# Side-chain changes in a minibinder against HPr

The target is the bacterial phosphocarrier protein HPr, which relays a phosphoryl group during sugar uptake. The site is a patch of helical surface with adjoining loops and strands, and the binder is a helical protein of 94 residues.

Target sequence: MRKFKYTIKEEQGIHARPASFLIQEARTYESRITLRVKGKEVDASNIIAVMALDVMCGQKVEVEICGTDEGVAYRGMKKFFEENL

Starting binder sequence: NRLEEFKKLSKKEKKKEAPKVLKELIVEMRGIAKQMQQIQQQPQTQQNQEQLMKLAEELFEKLMLKLAALAALYGGDPDKYVKKSDEFNNKVYN

On HPr, helices supply the nonpolar A16, I47, I48, M51 and A52. Loops contribute Q12, H15, D54, V55 and M56, with K38 and K40 nearby.

All structures and effects on binding described here are computed predictions, not laboratory measurements. Each variant is compared with the reference, the best design so far, and its changes carry forward only if it becomes the new reference. Below, target residues are marked "HPr", and unmarked residues belong to the binder.

## Helices 2 and 3 against the HPr loops and helices

Variant 1 is E57->D + L67->R, both in helix 3. In the starting design, E57 rests against HPr A16 and L67 against HPr M56. The pair is predicted to boost binding and becomes the reference. R67 keeps the methionine contact and adds a salt bridge to HPr D54, while the shorter D57 hardly reaches HPr A16. Elsewhere, Q40 settles against HPr I47, and N89 loses its hydrogen bond to HPr D54. Arginine plausibly helps by combining a nonpolar stem with a charged tip, though its effect is not isolated.

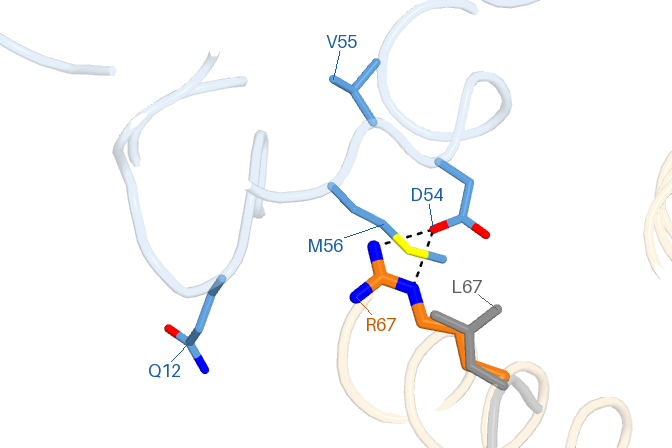
L67->R beside HPr Q12, D54, V55 and M56, with the old side chain in gray, the new one in orange and target residues in blue. Here and below, any dashes link polar atoms that lie close in one sampled model; some don't hold up in repeat predictions, and the text doesn't count them.

Variant 2 is M36->I + R67->A. M36, in helix 2, lies across HPr I47 and I48, and R67 engages HPr D54 and M56. Binding is predicted to diminish sharply, so the reference stays. The binder cannot be placed reliably, which leaves no new contacts to read. Alanine cannot form the salt bridge, and branched isoleucine lacks methionine's flexible reach, so either change could be responsible.

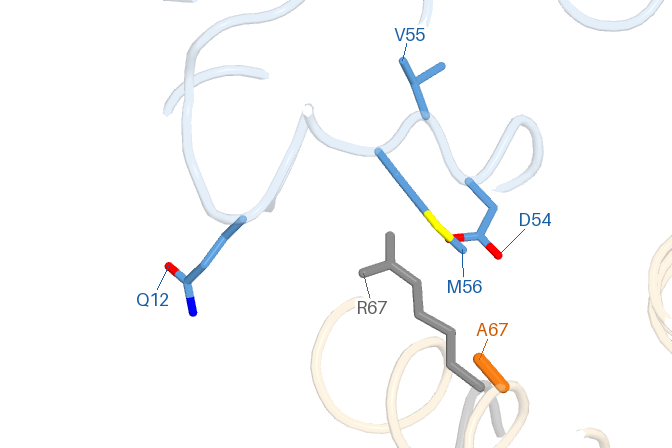
R67->A near HPr Q12, D54, V55 and M56, with the variant laid onto the reference pose.

Variant 3 makes the single change F60->H in helix 3, where the phenyl ring sits among HPr Q12, H15 and M51. This is predicted to diminish binding and is dropped. H60 still meets HPr Q12 and H15 and even forms a hydrogen bond to the glutamine, but it loses HPr M51. Q40 also loosens from HPr I47, and M53 from HPr R17. A new polar bond seems a poor exchange for a larger nonpolar ring against methionine.

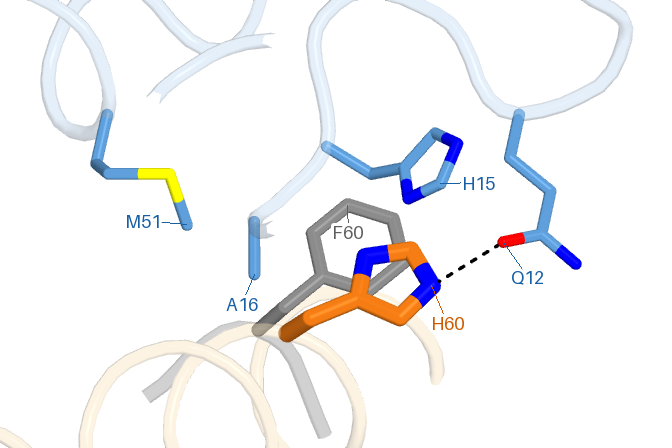
F60->H among HPr Q12, H15, A16 and M51.

Variant 4 combines Q40->L + R67->L. Q40, in helix 2, touches HPr I47 and hydrogen-bonds to its backbone, while R67 pairs with HPr D54 and leans on HPr M56. The prediction is diminished binding, and neither change is kept. The binder shifts, bringing L40 against HPr I23, Q24 and I47, with a backbone hydrogen bond to HPr R27. L67 only grazes HPr Q12. Other contacts form, but M36 leaves HPr I48 and L52 leaves HPr I47. The lost salt bridge and the displacement may both contribute.

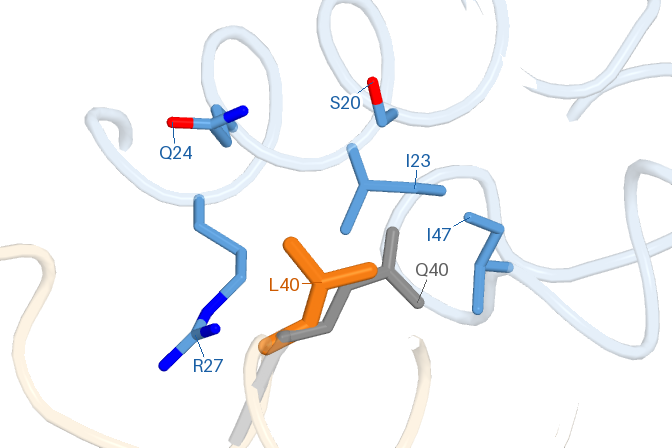
Q40->L with HPr S20, I23, Q24, R27 and I47, the old binder laid onto the new pose.

Variant 5 is A33->T + Q49->T. A33, in helix 2, just brushes HPr I48, and Q49, in helix 3, has no consistent partner on the target. Predicted binding is essentially unchanged, and the reference stands. T33 makes fuller contact with HPr I48, T49 stays unengaged, and Q40 loses its packing against HPr I47. The gain and loss may cancel, or both may matter little.

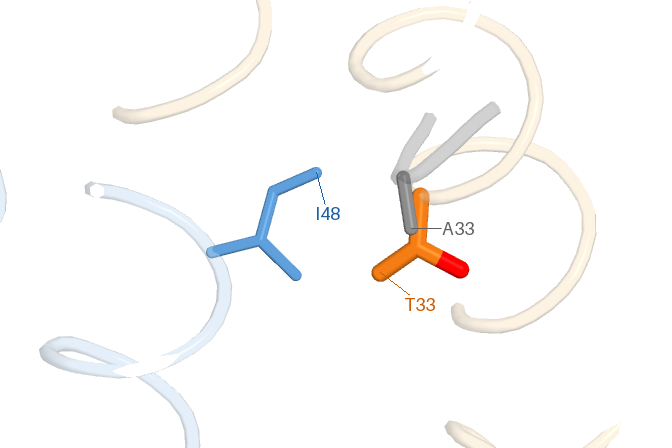
A33->T next to HPr I48.

Variant 6, L52->I + R67->I, alters a helix 3 leucine that touches HPr I47 and the arginine at HPr D54 and M56. Together the changes are predicted to diminish binding, and they are set aside. No dependable model of the complex emerges. Isoleucine cannot pair with aspartate, and its branching near the backbone suits helices less well, but both explanations remain inferences.

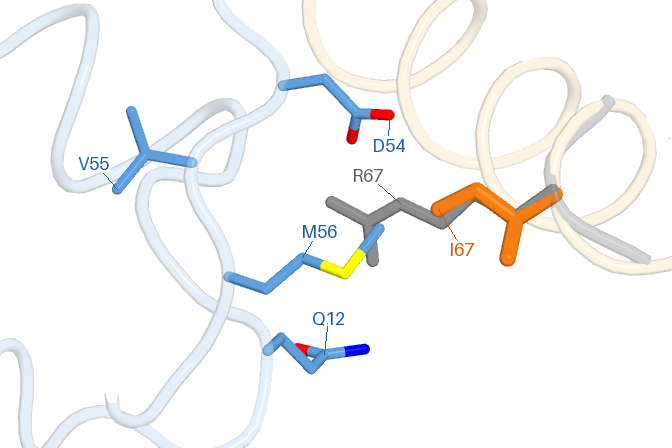
R67->I near HPr Q12, D54, V55 and M56, with the variant superimposed on the reference pose.

## Helix 4 and the aromatic contacts

Variant 7 is Y93->F, in helix 4, where the tyrosine ring covers HPr I48 and A52. Removing the hydroxyl is predicted to boost binding, and F93 enters the reference. The ring keeps the same partners. Elsewhere, M53 gains contact with HPr A16, while Q40 gives up both its packing and its hydrogen bond at HPr I47. This nonpolar patch probably prefers a ring with no polar group to strip of water.

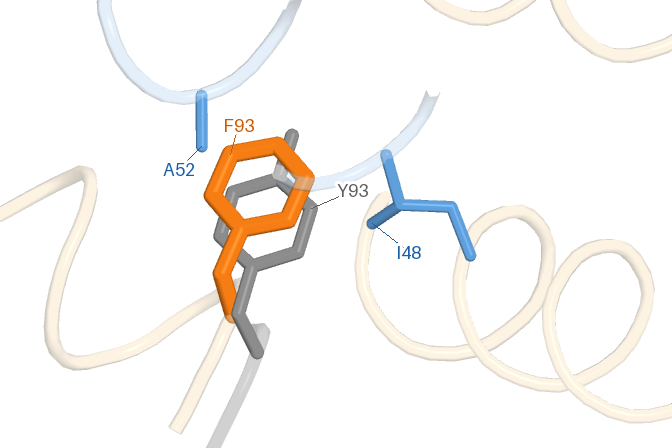
Y93->F against HPr I48 and A52.

Variant 8 pairs F60->V + D86->L. F60 contacts HPr Q12, H15 and M51, whereas D86, in helix 4, has only a marginal contact with HPr K40 in this reference. Predicted binding diminishes greatly, and the variant is discarded. Its placement is too uncertain to assign contacts. Valine is probably too small to fill the ring's space, and leucine removes a negative charge near a lysine, but the two effects cannot be separated.

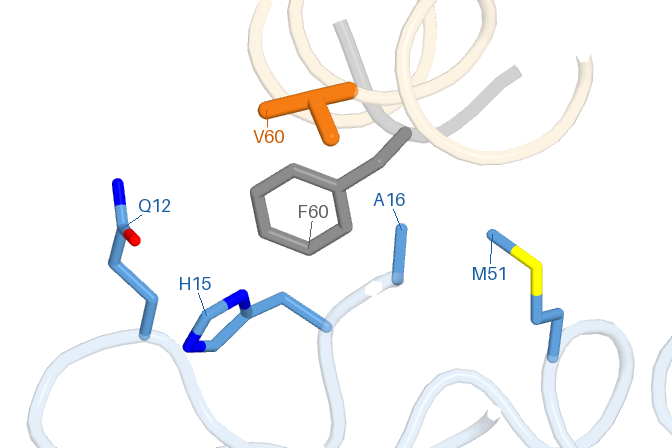
F60->V near HPr Q12, H15, A16 and M51, with the variant laid onto the reference pose.

Variant 9 is N89->L, at a helix 4 asparagine that now only skims HPr A52 and D54. The change is predicted to boost binding and is carried forward. L89 fits against HPr D54, although L52 loses contact with HPr I47. Leucine may cover the aspartate's carbon atoms while leaving its charge available to other partners. It also favors a helix more than asparagine does.

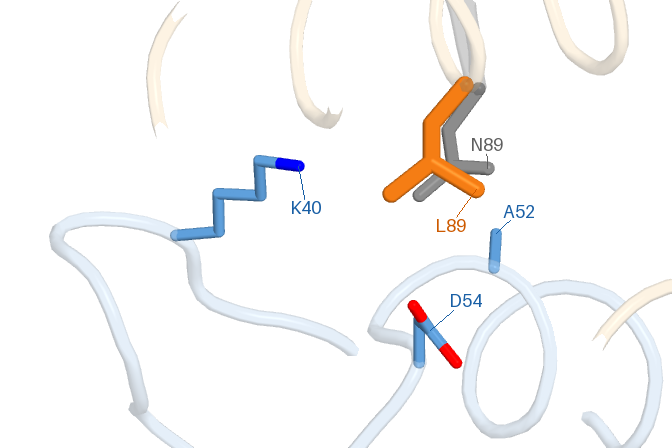
N89->L beside HPr K40, A52 and D54.

## The helical surface at HPr A16 and I48

Variant 10 is A33->V + D57->E, the latter restoring the starting residue. A33 makes glancing contact with HPr I48, as D57 does with HPr A16 and R17. A boost in binding is predicted, making this the reference. E57 again lies against HPr A16, while V33 still only brushes HPr I48. The contacts point to glutamate's longer reach, perhaps aided by its preference for helices, but valine may share the credit.

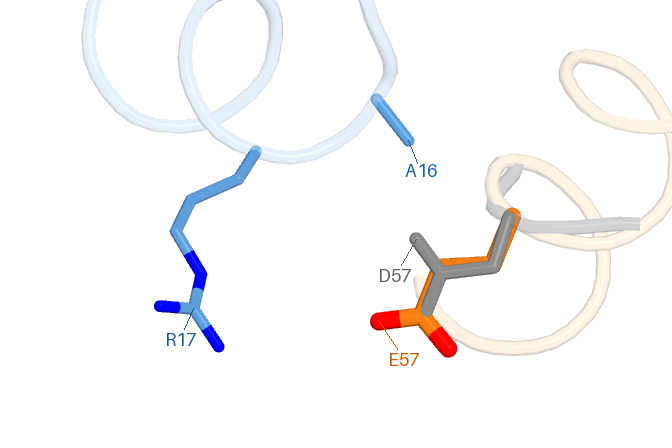
D57->E next to HPr A16 and R17.

Variant 11 is M36->I + F93->D. Both old residues touch HPr I48, and F93 also covers HPr A52. The combination is predicted to diminish binding severely and is not retained. In a shifted pose, I36 meets HPr I47, and D93 hydrogen-bonds to HPr N46. Q37 and Q40 leave HPr I48 as M29 moves onto it. Replacing a ring with a small charged group at a nonpolar patch is a likely cause, though M36->I also appears in variant 2 and may add to the cost.

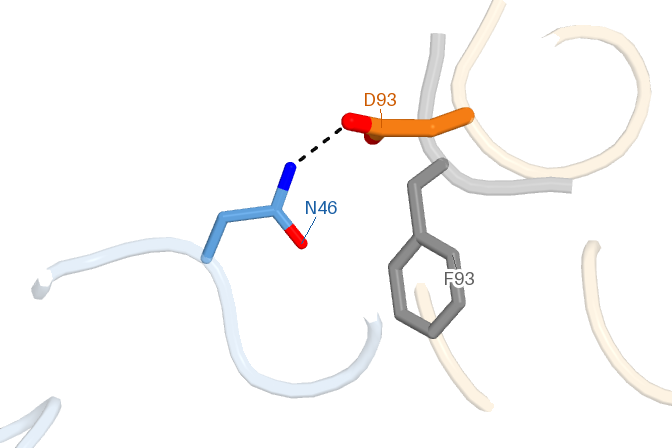
F93->D with HPr N46, the old binder superimposed on the new pose.

## Around HPr M51 and D54

Variant 12, L59->I, rearranges the branching of a helix 3 side chain that rests on HPr M51. Binding is predicted to stay about level, so L59 remains. I59 holds the same contact. M36 and F93 also reach HPr M51, F60 trades HPr Q12 for HPr A16, and M53 loses HPr A16. Either isomer appears to supply enough nonpolar surface here.

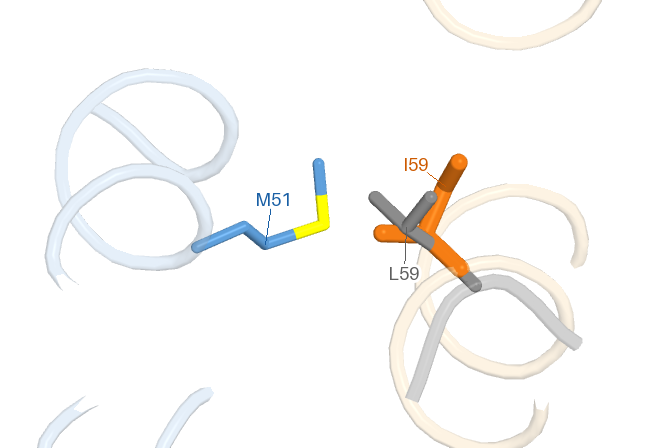
L59->I against HPr M51.

Variant 13 is L63->K + R67->L. L63, in helix 3, lightly touches HPr M51 and D54. R67 bridges to HPr D54, lies along HPr M56 and hydrogen-bonds to the backbone of HPr Q12 and V55. Moving the positive charge in this way is predicted to diminish binding strongly, and the reference holds. K63 forms its own salt bridge to HPr D54, but L67 retains only a faint contact with HPr M56. A nearby charge apparently cannot replace arginine's whole network, although lysine may also carry a penalty of its own.

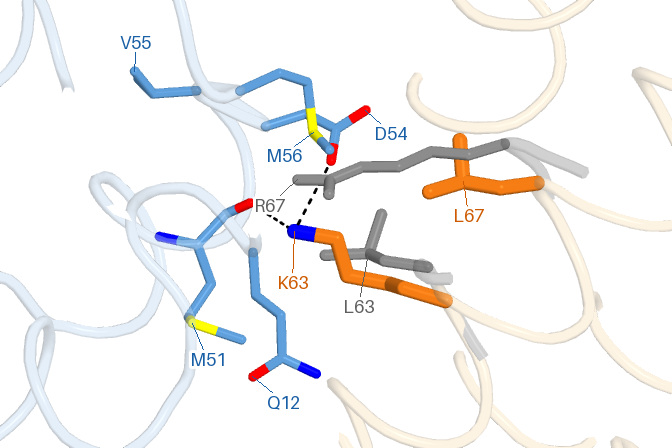
L63->K + R67->L with HPr Q12, M51, D54, V55 and M56.

Variant 14 is L63->Y alone, at the same leucine on the fringe of HPr M51 and D54. It is predicted to diminish binding, so leucine stays. Y63 presses against both residues and hydrogen-bonds to the backbone of HPr M51. These added contacts do not explain the result, though crowding near the salt bridges is one possibility.

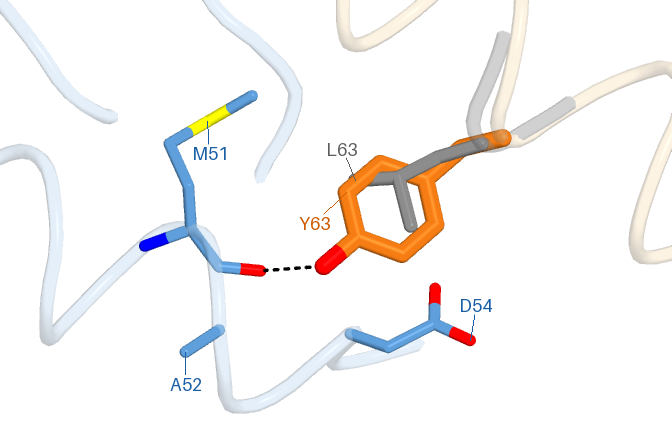
L63->Y beside HPr M51, A52 and D54.

## Around HPr I47 and K38

Variant 15 is A56->L + V82->Q. A56, in helix 3, scarcely reaches HPr A16, I47 and M51, and V82, in helix 4, makes no lasting target contact. The pair is predicted to boost binding and becomes the reference. L56 nestles against those same nonpolar residues, Q82 meets HPr K38, and F93 extends to HPr M51. Leucine probably fills space that alanine leaves open, though glutamine's contact may also contribute.

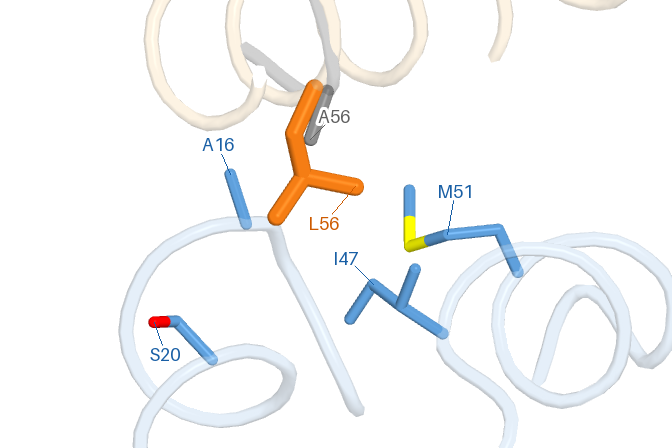
A56->L among HPr A16, S20, I47 and M51.

Variant 16 is Q40->F, at a glutamine that now lies against HPr I48. No clear change in binding is predicted, and Q40 is retained. F40 spans HPr I47 and I48, V33 closes on HPr I48, and M53 exchanges HPr S20 for HPr R17. The extra contact brings no evident benefit, suggesting that this position does not need a large nonpolar group.

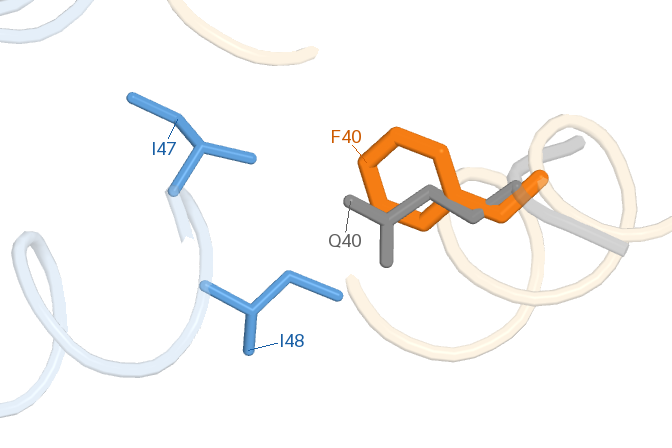
Q40->F next to HPr I47 and I48.

## The whole interface

The best design overall is variant 15, which is predicted to bind far better than the start. It differs from the start by A33->V + A56->L + L67->R + V82->Q + N89->L + Y93->F, and its interface is modelled with confidence.

Final binder sequence: NRLEEFKKLSKKEKKKEAPKVLKELIVEMRGIVKQMQQIQQQPQTQQNQEQLMKLLEELFEKLMLKRAALAALYGGDPDKYQKKSDEFLNKVFN

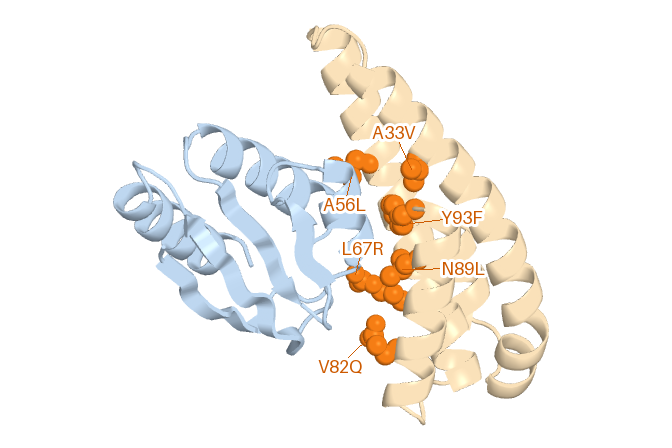
The final complex, with HPr in pale blue, the binder in pale orange and side chains that differ from the start as orange spheres.

The predictions favor a binder that covers HPr A16, I47, I48, M51 and A52 with nonpolar side chains. Single changes support phenylalanine over histidine at position 60 and over tyrosine at 93, while 59 accepts leucine or isoleucine. M36 and L56 complete this cover, and E57 reaches HPr A16, though the evidence for these comes from paired changes.

Around HPr D54, the predictions favor arginine at 67, which joins a salt bridge to backbone hydrogen bonds and contact with HPr M56. Every variant that replaces it fares worse, always alongside another change. Leucine suits the flanking positions 63 and 89. K66 also pairs with HPr D54, while Q82 and D86 meet HPr K38 and K40. Positions 33, 40 and 49 appear more tolerant.

The changes to avoid, by these predictions, are small or polar replacements for F60 and F93, loss of R67, tyrosine at 63 and possibly isoleucine at 36. An added hydrogen bond or salt bridge is not enough by itself: the favored designs keep both the nonpolar cover and the arginine's hold on the HPr loops.